# Substitutions in a nanobody directed at an AdoMet activation domain

The nanobody studied here covers a patch of short β-strands and connecting loops on an AdoMet activation domain-containing protein from an Ignavibacteriales bacterium. The strands present hydrophobic side chains among charged ones, while the loops are rich in asparagine and other polar residues.

Target sequence, possibly one domain of the full protein: MDSIISLKQSILKDFQIDYNDCSINENKIIELLGYNDDTVPETVEESVKYILNELPGKVKLHSGYKIFNPRKVILDNNKFIIDNRLFNCGKIIYSSLKKSESISFLVASIGKEIENWSRHFMDNNEMLKGYLIDKIASELVEQLADKTEKFLEDDLEEIELKATNRYSPGYCGWSVSDQQNLFSLLPSMFCGVSVNSDSLMTPIKSVSAVIGVGKQVEKKDYQCSICDIDFCYKRERNA

Starting nanobody (VHH): DVQLVESGGGLVQPGGSLRLSCAASESNFSTYDMAWYRQGPGEQRELVAVISPNGETGYADSVKGRFTISRDNAKNMVYLLMSNLRPEDTAVYYCNRDSNGPWGQGTQVTVSS

The predicted pose of the binder on its target:
């Protein structure tokens, strides 16, 4: 099996994911709201059931990844470089990436309709429904990213490569401004996602990330414990 | 339309040095990351070094400590100082600012005993 040789060209894959393959149900939403199977107000329970019934029609699950040709990748001095694009990822992320032979980008999005749906309820003073939709959307896009990362890992395993944790611009001490460079190395509107002048993704419920790829890389859960960022979303999900 | 002209290649002995130059024709040169690539006989083109507008650099492991990339934004020039050259550094060297092209003709470096 030709591990690094099989990466002589970039690998690009994208997926349309069936909503039914996601694990969003009433129990998960109750956990997201902070209830522990204790008393759930009837109005909350009714709103959750309504949202879950309508949710499949409000999302478009699109994700993918690009694994770069190792000959176009440099890892050096707390940075990674792909082609002519330099990414100042910082010490924390670099420490995880530095033994990689290449880099992969991952993108996931659940579409724009769900954020418009939440805003509709907010604008009509139905704050509970608007809030619930927003929370569910955030969890759903993270689940989509998890599934897509698993697809990437399965492809890598077939050629005896491994993956690091995923890291996103704007987290772990990495500037969100590198989002522009990240999307400049992907096809236009990859997974339906674009980046605005403030380096923020559209649709809002989207994820972008980098993942190191190689024979000697590994996932390390405890790296979040040495990070000084007080409000890291990945730390909360990995707890 | 961007034109990139590489020069400074030649035949050297192992351990020798060369300085490659890249002249760019565009007035907005100072805003781009610039890179050197090389392509050895029968090989794919590979990234060697990159320099940002602010002078931050990165080097492939195979050349780290031996090659130095630099730029002169006032003159629209990028340079690659190559020291302690080895036979495996034999390649056509290209500078560019977009890995998808356009590419210049490159400059041949041959390291032969």

Residues are numbered sequentially along each chain, without an antibody numbering scheme. All structures and outcomes are computed rather than measured, with each effect inferred by comparing predicted interfaces.

In the starting model, the binder's framework lies against target K8, N69, R71, K72 and I74, and reaches D76, D83 and N84. CDR2 runs along target D76, K79, I81 and N88, while CDR1 and CDR3 converge on the loop bearing D83 and N84. Each round makes one substitution in the working design, the best sequence so far, and is judged against it.

## Round 1: E56->W

The CDR2 substitution E56->W is predicted to diminish binding sharply. The binder's glutamate forms a hydrogen bond with target N88, whereas the tryptophan variant cannot be placed reliably on the target, so its contacts are unknown. Plausibly, a bulky indole is a poor substitute for a flexible carboxylate that can accept a hydrogen bond from an amide. The starting sequence remains the working design.

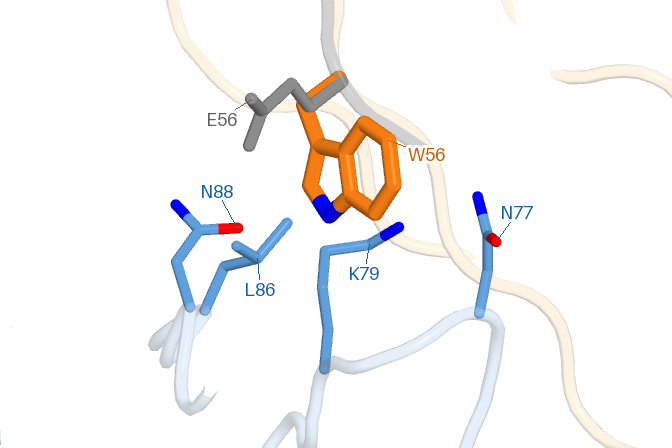
E56->W near target N77, K79, L86 and N88, with the variant laid onto the earlier design's pose, the old side chain in gray, the new one in orange and target residues in blue. These views use one predicted model apiece and draw its polar contacts as dashes; the text follows the consensus of the predictions, so the two can differ.

## Round 2: A35->S

With A35->S in CDR1, predicted binding is weaker. The binder's alanine only grazes target N84, and the serine variant yields no dependable binding arrangement. An added hydroxyl may be costly if it finds no partner, but so faint an original contact explains little. Alanine stays.

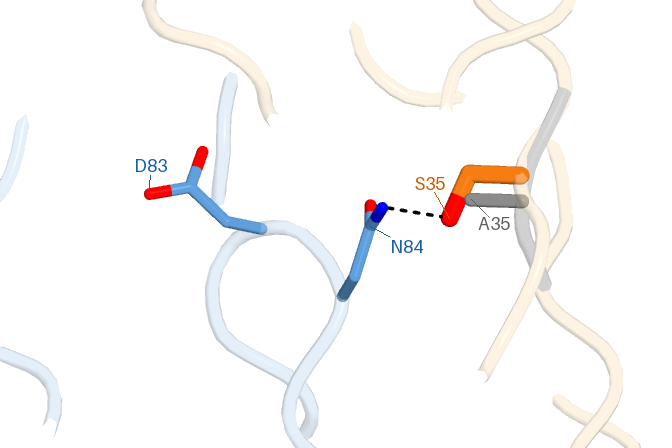
A35->S beside target D83 and N84.

## Round 3: D33->N

D33->N, also in CDR1, is expected to enhance affinity. The binder's aspartate simply rests against target N84. Asparagine keeps that contact, adds a hydrogen bond to the N84 backbone and reaches target L86. Elsewhere, binder V50 gains contact with N84 and L86, while binder Y37 and the backbone of binder N96 lose their hydrogen bonds to N84.

The two side chains are nearly the same size, but the amide is neutral and can donate a hydrogen bond. This probably suits a site bordered by backbone groups and a leucine. N33 enters the working design.

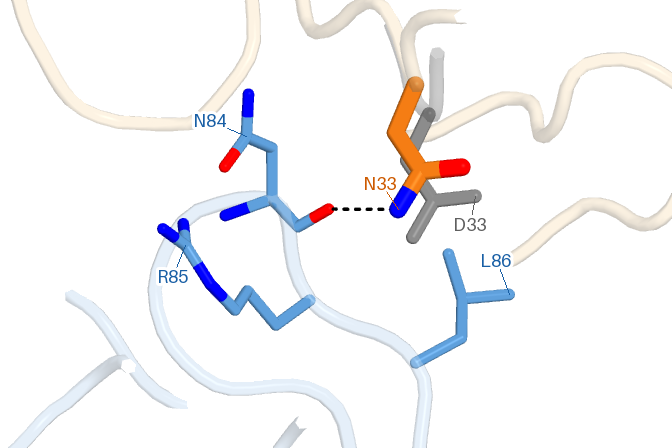
D33->N with target N84, R85 and L86.

## Round 4: T57->Y

Predicted binding is stronger after T57->Y in CDR2. Threonine and tyrosine both bond to target K79 through the binder's main chain, and the only other change is that binder V50 loses contact with target N84. The contacts do not account for the gain, although an aromatic residue might help hold this stretch of backbone in an extended shape. Y57 is carried forward alongside N33.

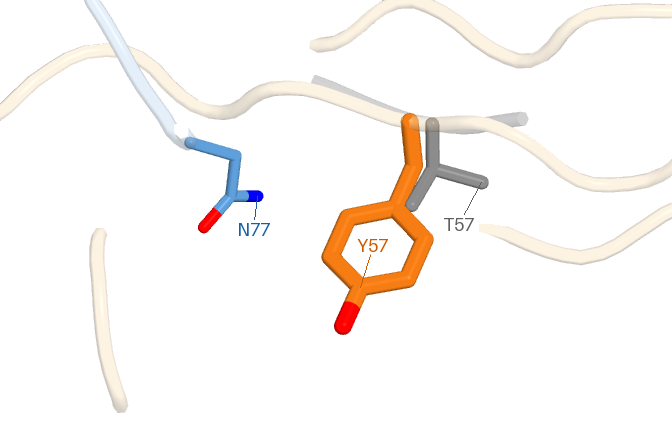
T57->Y near target N77.

## Round 5: S99->R

In CDR3, S99->R is expected to reduce affinity greatly. The binder's serine sits against target D83 and forms a hydrogen bond with it; with arginine, the complex can no longer be modelled with confidence. Arginine might seem a natural partner for aspartate, but it is probably too long for a site that a short hydroxyl already reaches. The working design keeps serine.

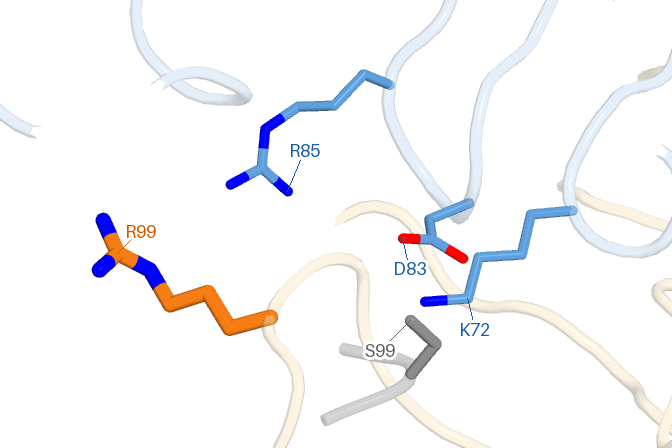
S99->R near target K72, D83 and R85, with the variant laid onto the earlier design's pose.

## Round 6: N100->D

The neighbouring CDR3 substitution N100->D is predicted to boost binding. Neither residue makes a persistent contact with the target, so there is no direct explanation. Longer-range attraction to basic residues such as target K72 is conceivable, as is an effect on the shape of the binder's loop. D100 joins the working design.

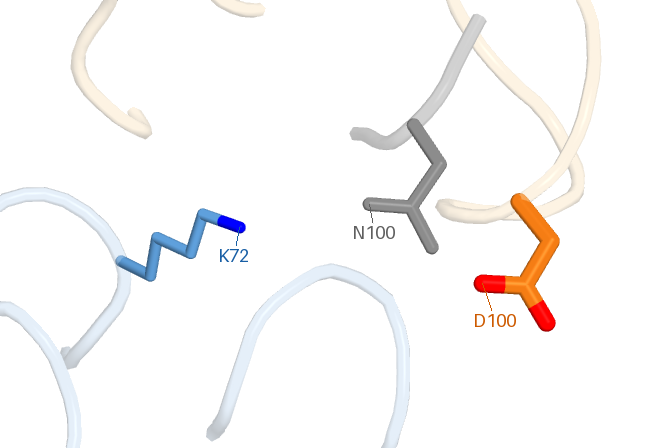
N100->D with target K72.

## Round 7: A35->Q

A35->Q is expected to reduce affinity. Where the binder's alanine scarcely meets target N84, glutamine presses against both D83 and N84, and binder N33 loses its close packing with N84. The added contact may therefore come at a neighbour's expense. Since serine also fares worse, position 35 appears to prefer a small nonpolar side chain, and alanine is retained.

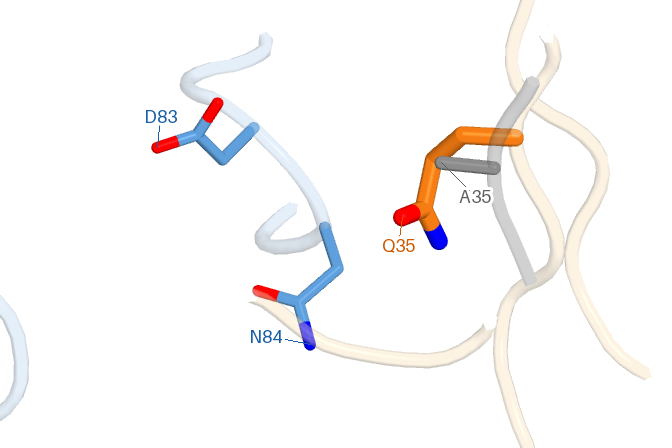
A35->Q beside target D83 and N84.

## Round 8: E56->P

For E56->P, predicted binding is much weaker. The hydrogen bond from the binder's glutamate to target N88 disappears, and proline makes no lasting contact in its place. Binder Y57 now touches target L86, while binder N33 no longer nestles against N84.

Proline may also strain the CDR2 backbone. However, it shares with tryptophan the lack of a side-chain acceptor, so loss of the N88 bond is the simplest inference that fits both. E56 stays.

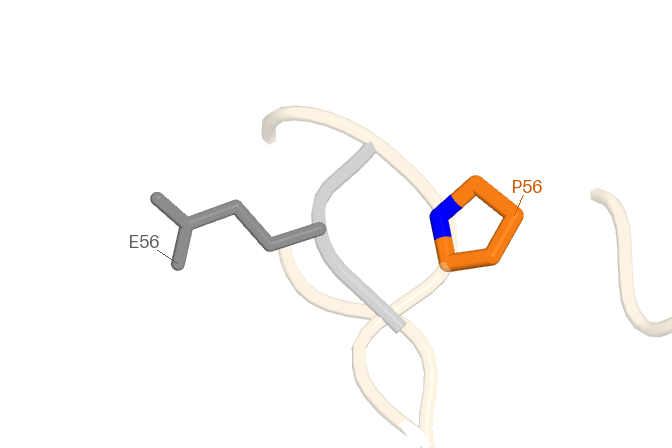
E56->P, with the old binder laid onto the new pose and no target residue close enough to be drawn.

## Round 9: Y59->E

A large drop in predicted binding follows Y59->E in CDR2. Both residues form a hydrogen bond to target D76 through the binder's backbone, so the contacts alone do not explain the loss. Glutamate may be repelled by the D76 carboxylate, and it removes an aromatic ring near target I74. Tyrosine remains in the working design.

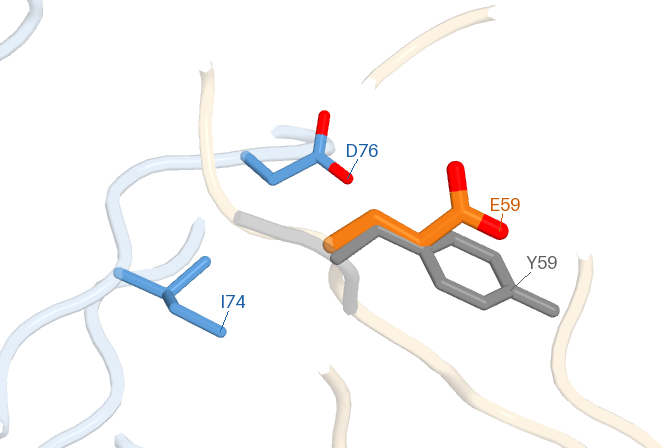
Y59->E with target I74 and D76.

## Round 10: S99->R

Tried again, now in a design containing D100, S99->R is predicted to diminish binding severely. The binder's serine lies against target D83 in this background. Arginine gives up that contact and instead touches target L185, outside the main patch. This supports the inference that the long side chain cannot settle beside D83, despite the opposite charges. S99 is kept.

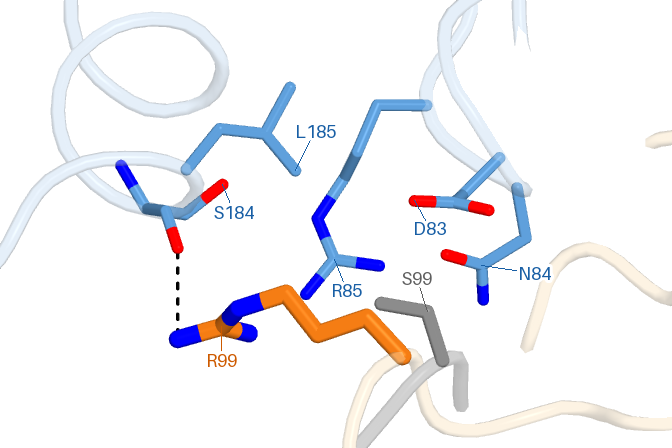
S99->R with target D83, N84, R85, S184 and L185.

## Round 11: R97->I

R97->I in CDR3 is expected to enhance affinity. The binder's backbone forms a hydrogen bond with target N84 both before and after, and no new contact accounts for the gain. A β-branched isoleucine may steady the main chain that makes this bond better than a flexible, charged arginine does. The working design takes up I97.

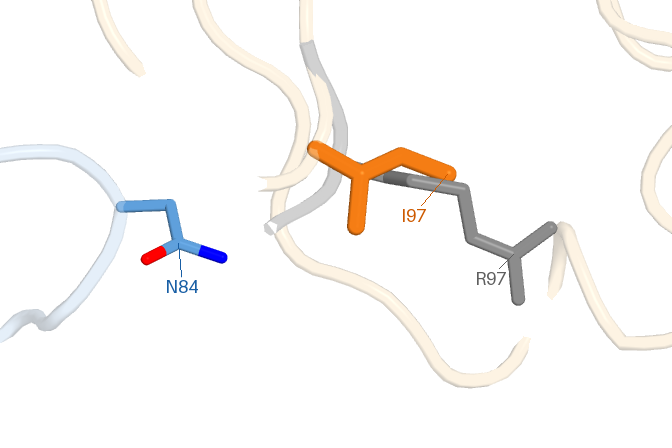
R97->I beside target N84.

## Round 12: V50->R

Predicted binding is far weaker with V50->R in CDR2. The binder's valine fits against target I81 and L86, forming a small hydrophobic cluster, whereas the arginine variant has no trustworthy placement on the target. A long, charged side chain would probably crowd this site and be costly to shield from water. Valine is retained.

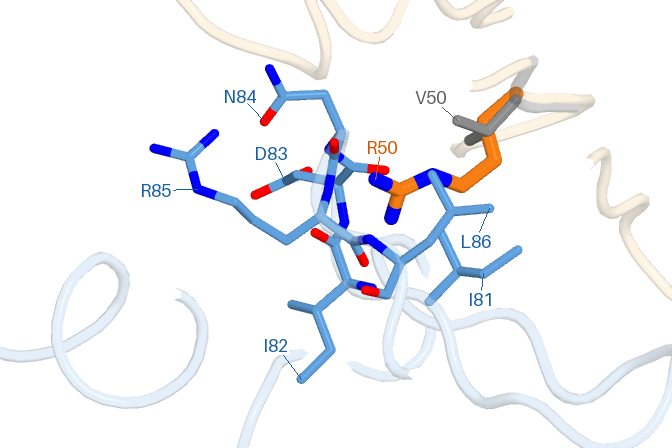
V50->R near target I81, I82, D83, N84, R85 and L86, with the variant laid onto the earlier design's pose.

## Round 13: N33->L

N33->L is expected to reduce affinity substantially. Leucine still touches target N84 and L86 but cannot reproduce the asparagine's hydrogen bond to the N84 backbone. Binder V50 also loses contact with L86, and the backbone bond from binder Y57 to target K79 disappears. Nonpolar contact seems unable to replace the amide, and the branched side chain may displace neighbouring parts of the interface. N33 stays.

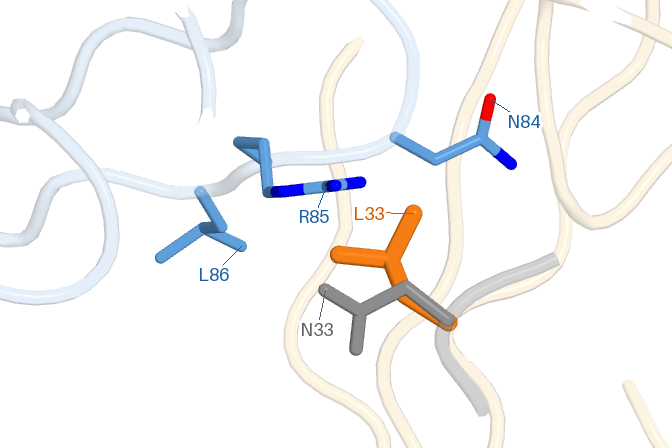
N33->L with target N84, R85 and L86.

## Round 14: N33->A

With N33->A, predicted binding is weaker, though the loss is smaller than with leucine. Alanine keeps contact with target N84 but loses both the hydrogen bond and the reach to L86. Binder S52 now touches L86, and the bond between binder Y57 and target K79 is again lost.

Aspartate, leucine and alanine all lack the bond to the N84 backbone, which suggests that it underlies the preference for asparagine. Alanine may do less harm than leucine because it crowds less. The working design is unchanged.

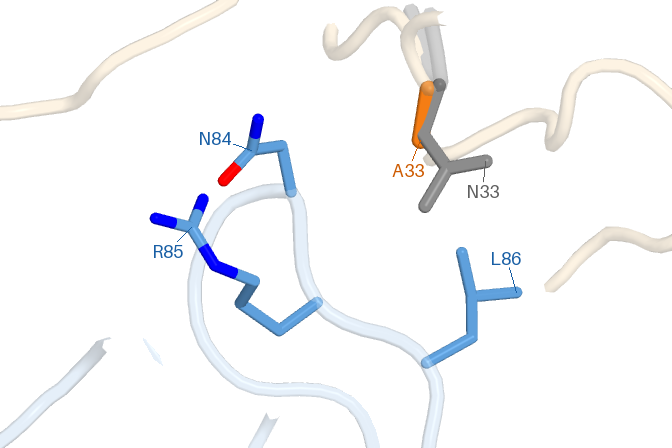
N33->A with target N84, R85 and L86.

## The resulting design

The best design overall is the one reached in round 11, carrying D33->N, T57->Y, R97->I and N100->D. Its interface is modelled with confidence, and its predicted binding is much stronger than that of the starting nanobody. In this model, binder Y37 forms a hydrogen bond with target D83, and the backbone of binder Y57 bonds to target N77 as well as K79.

Final sequence: DVQLVESGGGLVQPGGSLRLSCAASESNFSTYNMAWYRQGPGEQRELVAVISPNGEYGYADSVKGRFTISRDNAKNMVYLLMSNLRPEDTAVYYCNIDSDGPWGQGTQVTVSS

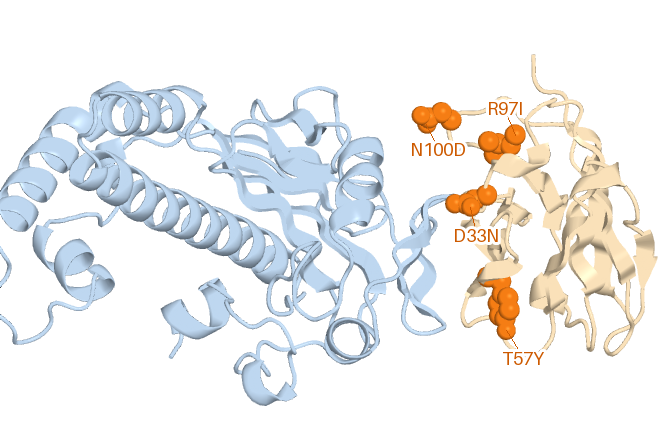
The whole final complex, with the target in pale blue, the binder in pale orange and the side chains that differ from the start as orange spheres.

## What the predictions favor on this target

Around target D83, N84 and L86, the predictions favor compact, closely matched binder side chains: an amide at 33 to bond with the N84 backbone, a small hydroxyl at 99 beside D83, and alanine at 35. Target I81 and L86 suit a small hydrophobic residue at binder position 50, and target N88 suits an acceptor such as glutamate at 56.

Binder positions 57, 59 and 97 bond through their backbones, yet their side chains matter, with tyrosine, tyrosine and isoleucine preferred respectively. Aspartate is favored at 100 without any steady contact. The binder's framework also carries the interface, with Q44, E46 and L47 around target R71, L47 and A60 on I74, and K64 in a salt bridge with D76, although these positions are not varied here.

The predictions argue most strongly against arginine at binder positions 50 and 99, tryptophan or proline at 56, glutamate at 59 and leucine at 33. They also disfavor, less severely, serine or glutamine at 35 and alanine or aspartate at 33.